# Designing a nanobody against phosphomannomutase

The target was phosphomannomutase from Campylobacterota, possibly a single domain of it.

Target sequence: MKSFKIKDRIFKLSDIKRFYTAVVIKSGYGDEVTEISFKWFDSEGKGRVEPIGFGIFIITKDEHKYQFLFNTREELDEQMGLIHLEINHP

Starting nanobody sequence: DVQLVESGGGLVQAGGSLGLSCAASGTIEDAYFMGWYRQAPGKQREMVATSSIHGTTFYADSAKGRFTISRDNAKNTVYLQMNSLKPEDTAVYYCNYLYGITGIGDFNYWGQGTQVTVSS

This is the structural model for those sequences.
Amino acid sequence: MKSFKIKDRIFKLSDIKRFYTAVVIKSGYGDEVTEISFKWFDSEGKGRVEPIGFGIFIITKDEHKYQFLFNTREELDEQMGLIHLEINHP
Amino acid sequence: DVQLVESGGGLVQAGGSLGLSCAASGTIEDAYFMGWYRQAPGKQREMVATSSIHGTTFYADSAKGRFTISRDNAKNTVYLQMNSLKPEDTAVYYCNYLYGITGIGDFNYWGQGTQVTVSS
Repeated sequence: MKSFKIKDRIFKLSDIKRFYTAVVIKSGYGDEVTEISFKWFDSEGKGRVEPIGFGIFIITKDEHKYQFLFNTREELDEQMGLIHLEINHP
Repeated sequence: DVQLVESGGGLVQAGGSLGLSCAASGTIEDAYFMGWYRQAPGKQREMVATSSIHGTTFYADSAKGRFTISRDNAKNTVYLQMNSLKPEDTAVYYCNYLYGITGIGDFNYWGQGTQVTVSS
């Protein structure tokens, strides 16, 4: 059974309900934040919103949600690359 | 369902070049990673090159300086330009797409493979 690690947490592929990436921005109301797609961030949000971080989000089948934020796209891609290699390891 | 079709493989002499392509059908979503793996007889499958949706590329040490990956999101297609080929590059080359933006169904897809043979 395939698994991968993010920071100190291990996830089994069979336990994952959703696996996605997103940009976290402030919603404009106090401390509220929201997730937006990279497509929206690069088009409609370009120069208009500041990202809090670039994230990996995992919802497990027991409905727990895990969030991992990165300061840059490069850091996000590095982690996604490690996950990709682990998923594809024979 | 997503299906991947590789093309461009063949027989080439050492020092030669080949271009591989792989197109995805059955989806309009952009893959997070589009990439190439290879498997030589009696060896484990290994990563050759991968390109992220954000433009980051990763290369195996054996491919650096010789191979170039590129992708065209509008065509849902990934390319591998292989130059200065060596007999050690002989393998079945598989394209691989990772979709990390939804948890609906399978998110990791493989092509059926294309043979690259480099004669000495």

All structures and effects on binding were computed with a model, and none was measured.

## CDR1 against the target helix

The first design carried Y32W in the nanobody's CDR1 (numbered sequentially along the chain), and predicted affinity fell. Y32 had packed against target T21, D77 and M80 and hydrogen-bonded to D77. Tryptophan reached target Y20 but lost both interactions with D77, apparently a poor exchange.

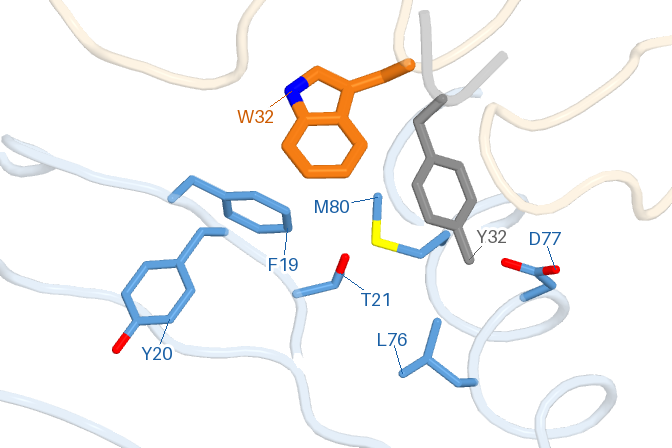
Y32W near target Y20, T21, D77 and M80, with the old side chain gray, the new one orange and target residues blue. Throughout, dashed lines are the polar contacts of just the one model drawn; some don't hold up in repeat predictions, and the text doesn't count them.

Y32P was expected to reduce affinity sharply. The model could not place the proline with confidence, so its contacts were unknown. Proline lacks tyrosine's aromatic ring and hydroxyl, and it may also have distorted the loop.

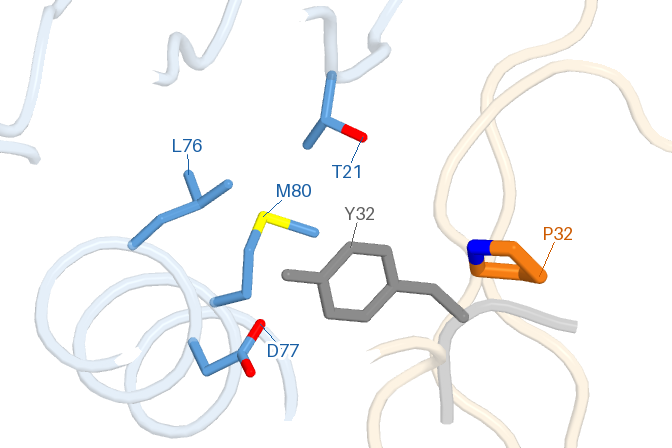
Y32P with target T21, L76, D77 and M80.

## CDR3 beside target H84

With L98Q in CDR3, the nanobody was less likely to bind, by the model. Glutamine kept leucine's contact with target H84 and added a hydrogen bond to it, as did binder Y37. However, binder N96 lost its bonds to target H84 and N88, suggesting that the new amide disrupted an existing polar network.

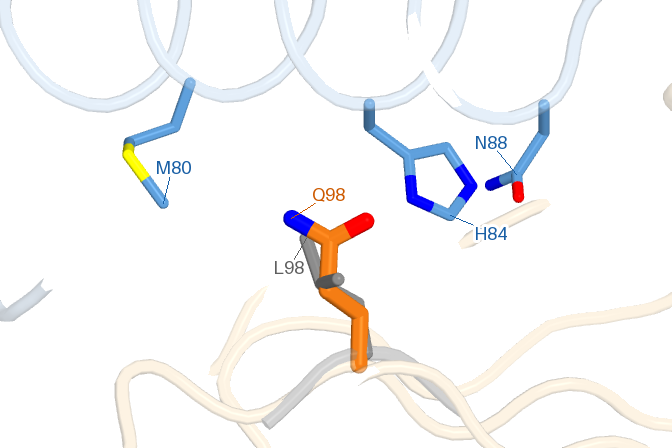
L98Q with target M80, H84 and N88.

The CDR3 pair L98F/T102V was expected to enhance affinity, and it replaced the starting sequence as the working design. The larger F98 spanned target H84 and I87, and binder F107 also met I87. Where T102 had only grazed target F19, V102 packed against it and formed a backbone-to-backbone hydrogen bond. Broader hydrophobic contact probably helped, though neither swap was tested alone.

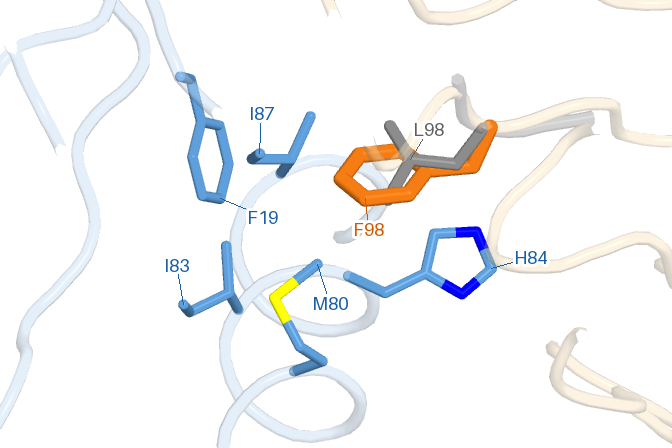
L98F with target F19, H84 and I87.

## The loops around target D77

Predicted affinity fell steeply with S52N/I101L. In CDR2, S52 had hydrogen-bonded to target D77, which asparagine scarcely reached, and binder T56 lost its bond to D77 too. In CDR3, leucine gave up the packing of I101 against target Y20. Either swap could have been responsible.

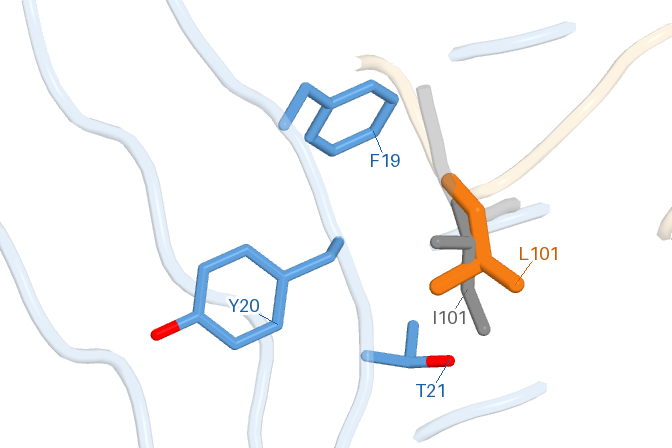
I101L with target F19, Y20 and T21.

Y32W was tried again, now on the working design, and was expected to reduce affinity greatly. This time tryptophan kept a hydrogen bond to target D77, although it no longer packed there, and added contacts with target F38 and L76. These contacts did not explain so large a decline, but they suggested that the bond alone could not replace tyrosine's fit.

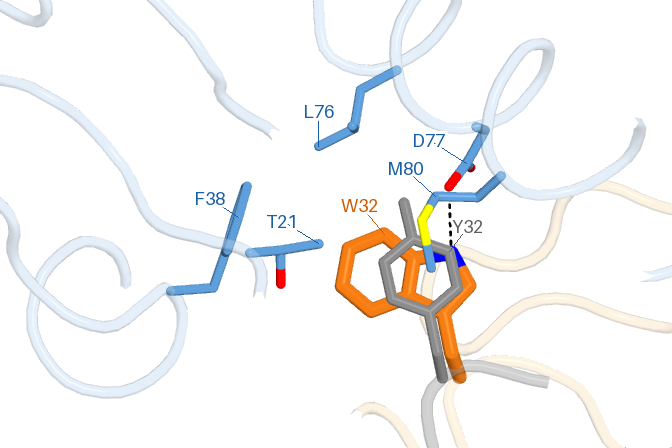
Y32W with target T21, F38, L76, D77 and M80.

F58H/G103T made binding less likely, by the model. In CDR2, F58 had rested on target D77 and E78, whereas the smaller, more polar histidine found no stable contact. Binder Y32, M47 and T56 also lost some packing. Position 103 in CDR3 stayed at the margin near target R18, making the loss of the phenyl ring the likelier cause.

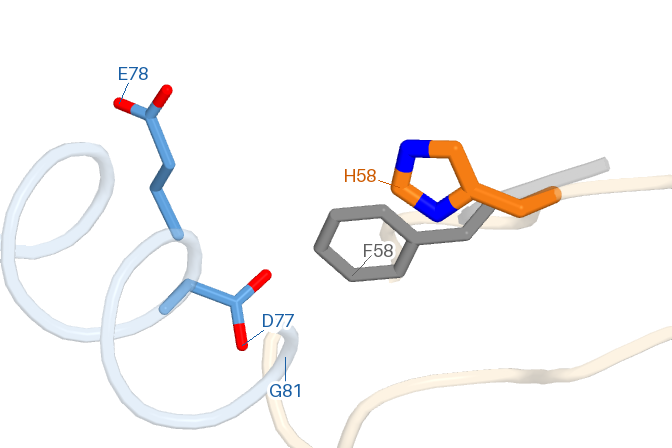
F58H with target D77, E78 and G81.

## The helix face from target D77 to N88

The next design, F33L/F98M, lowered predicted affinity. F33 in CDR1 had covered target M80, G81 and H84, but leucine missed G81. Methionine at binder position 98 kept target H84 and lost I87, while binder Y37 lost its bond to target N88. Both aromatic rings seemed to cover the helix better than their aliphatic replacements.

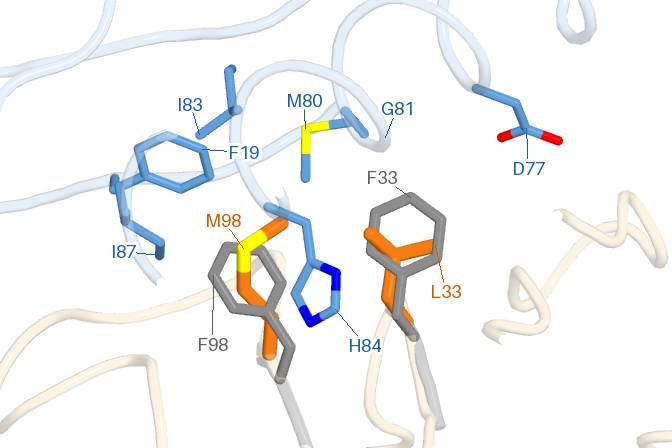
F33L/F98M with target M80, G81, H84 and I87.

S52M was expected to reduce affinity. Methionine traded serine's hydrogen bond to target D77 for packing on D77 and G81. Although binder H54 and T56 gained backbone-mediated bonds to D77, binder F33 lost target M80 and G81, and binder F98 lost target H84. The longer side chain may have crowded the aromatic rings off the helix.

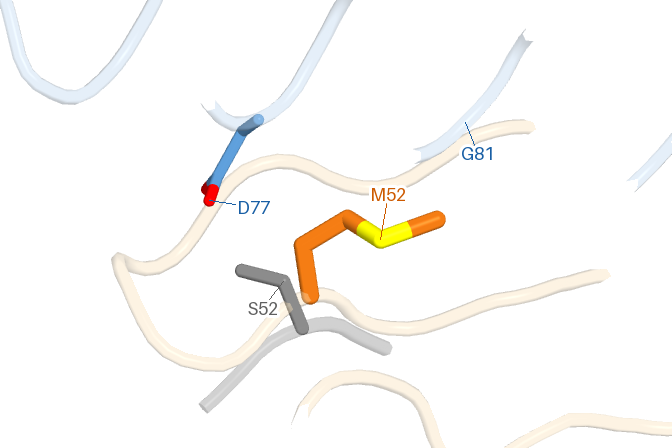
S52M with target D77 and G81.

T50L in CDR2 left predicted affinity essentially unchanged and was not kept. Leucine packed against target H84, which threonine had only brushed, and binder Y37 also engaged H84. Meanwhile, binder Y37 and N96 lost their bonds to target N88, and binder V102 lost its bond to target F19. Gains and losses plausibly cancelled.

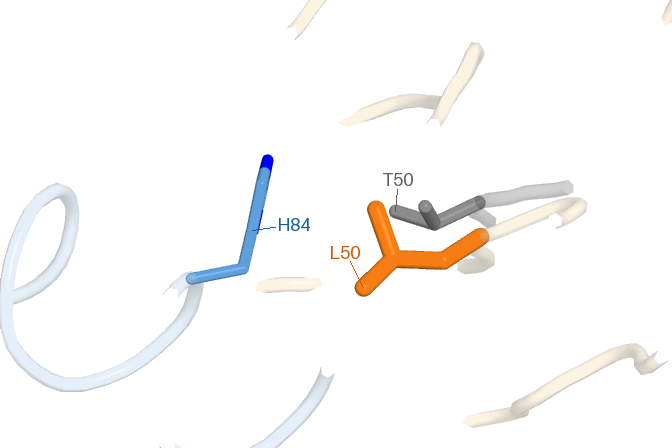
T50L with target H84.

With F33I, predicted affinity fell. Like leucine, isoleucine retained target M80 and H84 but lost G81, and extra packing by binder Y37 and F98 did not compensate. Glycine leaves a shallow patch on a helix, which a flat ring probably covers better than a branched chain.

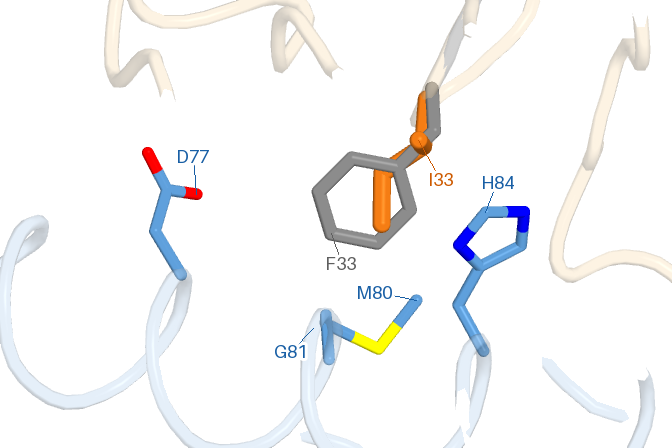
F33I with target M80, G81 and H84.

The CDR1 pair Y32D/F33L was far less likely to bind, by the model. Aspartate hardly reached target T21 and M80 and lost D77 altogether, while leucine again missed target G81. Besides removing two rings, the swaps put a negative charge near target D77, which may have repelled it.

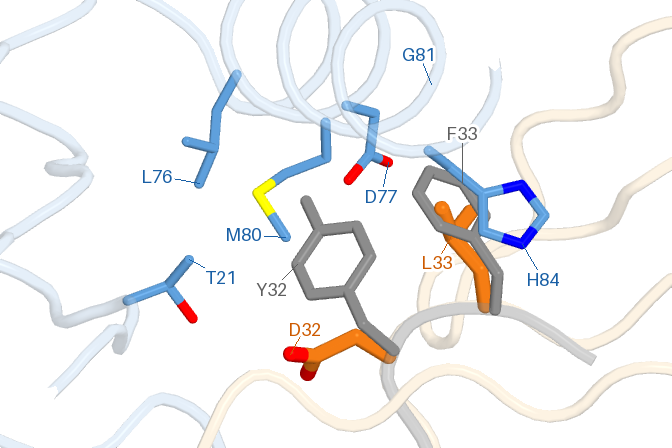
Y32D/F33L with target T21, D77, M80, G81 and H84.

Y32V caused a large drop in predicted affinity. No reliable placement emerged for valine, so the contacts offered no explanation. Its short, nonpolar side chain was presumably unable to bridge target T21 and D77 as tyrosine had.

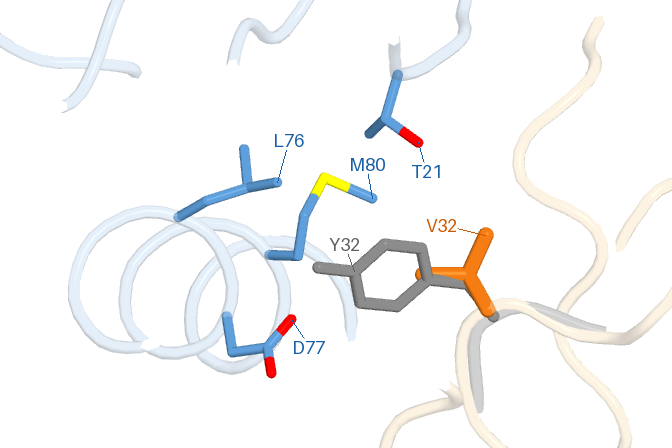
Y32V with target T21, D77 and M80.

## The target helix and its neighboring strand

H54F/G100N was expected to reduce affinity. In CDR2, phenylalanine preserved histidine's packing on target F38 and D77 but could not keep its hydrogen bond to target R73. In CDR3, asparagine packed on target Y20 and bonded to T21, where glycine had made only glancing contact. Losing the R73 bond, along with binder V102's bond to target F19, may have outweighed those gains.

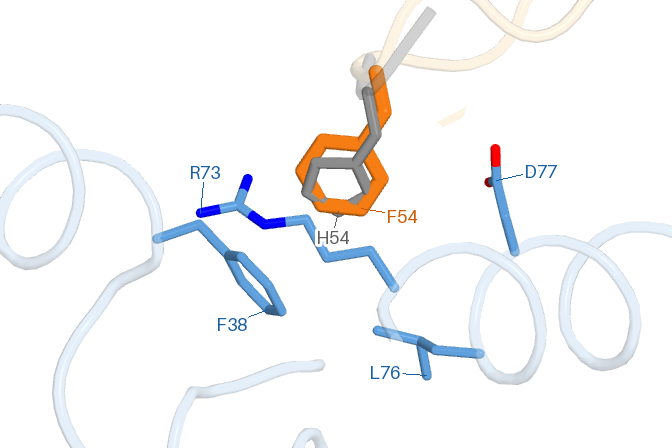
H54F with target F38, R73 and D77.

Predicted affinity dropped sharply with F33S/I101H. Serine kept only target H84 from the patch that F33 had covered, whereas histidine still packed on target Y20 as I101 had. The lost cover over target M80 and G81 was the more evident cause, though the swaps were not separated.

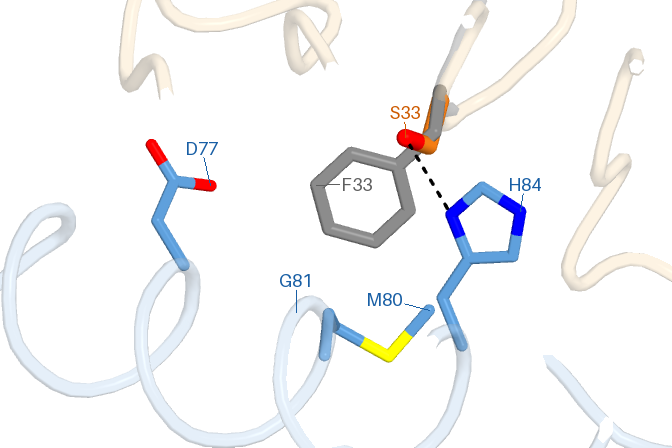
F33S with target M80, G81 and H84.

By the model, Y32T/S52K made binding much less likely. Neither new residue could be positioned reliably. Both original residues had hydrogen-bonded to target D77, and lysine's complementary charge evidently did not rescue the pair.

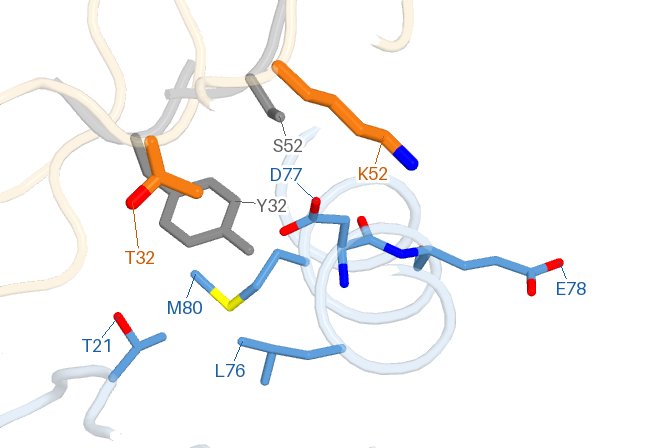
Y32T/S52K with target T21, D77, E78 and M80.

F33L/N96L was expected to reduce affinity greatly. L33 touched only target H84, and L96 in CDR3 replaced asparagine's hydrogen bonds to target H84 and N88 with packing on H84. Binder Y37 lost its bond to N88, and binder W110 lost its contact there. Weakening this polar cluster probably compounded the loss of the ring.

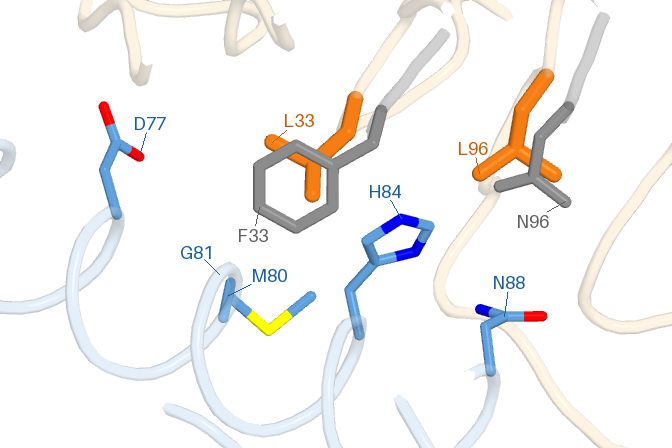
F33L/N96L with target M80, G81, H84 and N88.

With G100E, predicted affinity rose greatly, and the swap joined the working design. Glutamate packed against target Y20 and hydrogen-bonded to T21, engaging a strand that glycine had only skimmed. Binder F98 gained target F19, binder I101 gained target R18, and binder R45 bonded to the backbone of target N88, although binder V102 let go of F19. A firmer hold on the strand probably contributed. Asparagine had made the same direct contacts at position 100, but only alongside H54F, so any special role for glutamate's charge or length remained unresolved.

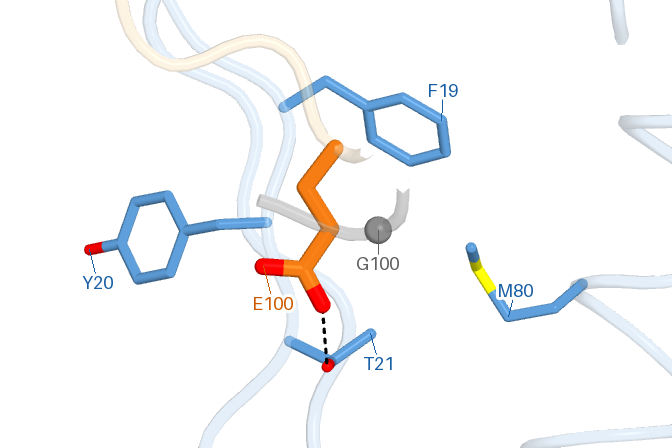
G100E with target F19, Y20, T21 and M80.

## What the target wants from a binder

The best design overall was L98F/T102V/G100E. Its predicted affinity was far above that of the starting nanobody, and its interface was modelled with confidence.

Final sequence: DVQLVESGGGLVQAGGSLGLSCAASGTIEDAYFMGWYRQAPGKQREMVATSSIHGTTFYADSAKGRFTISRDNAKNTVYLQMNSLKPEDTAVYYCNYFYEIVGIGDFNYWGQGTQVTVSS

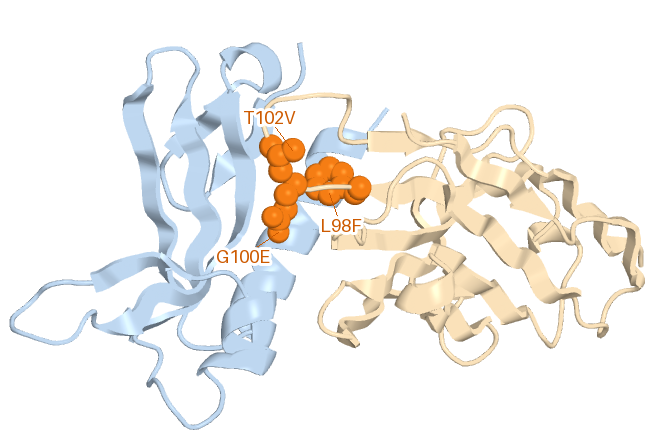
The final complex, with the target pale blue, the binder pale orange and side chains that differ from the start as orange spheres.

The predictions favored aromatic cover along the target helix: binder Y32 across target T21, D77 and M80, and binder F33 over target M80, G81 and H84. Binder F98, introduced together with V102, extended that cover to target I87, and binder F58 lay against target E78.

They also favored keeping the polar partners of the helix. Binder S52 and T56 offered small hydroxyl side chains to target D77, and binder H54 bonded to target R73. Binder Y37, N96 and N108 bonded to target N88. On the neighboring strand, glutamate at binder position 100 engaged target Y20 and T21 and gave the only predicted gain traceable to a single swap.

The model disfavored every design that replaced binder Y32 or F33, enlarged S52, or put a flexible side chain at position 98. New contacts generally did not pay when they came at the cost of aromatic packing or the hydrogen bonds around target D77 and N88.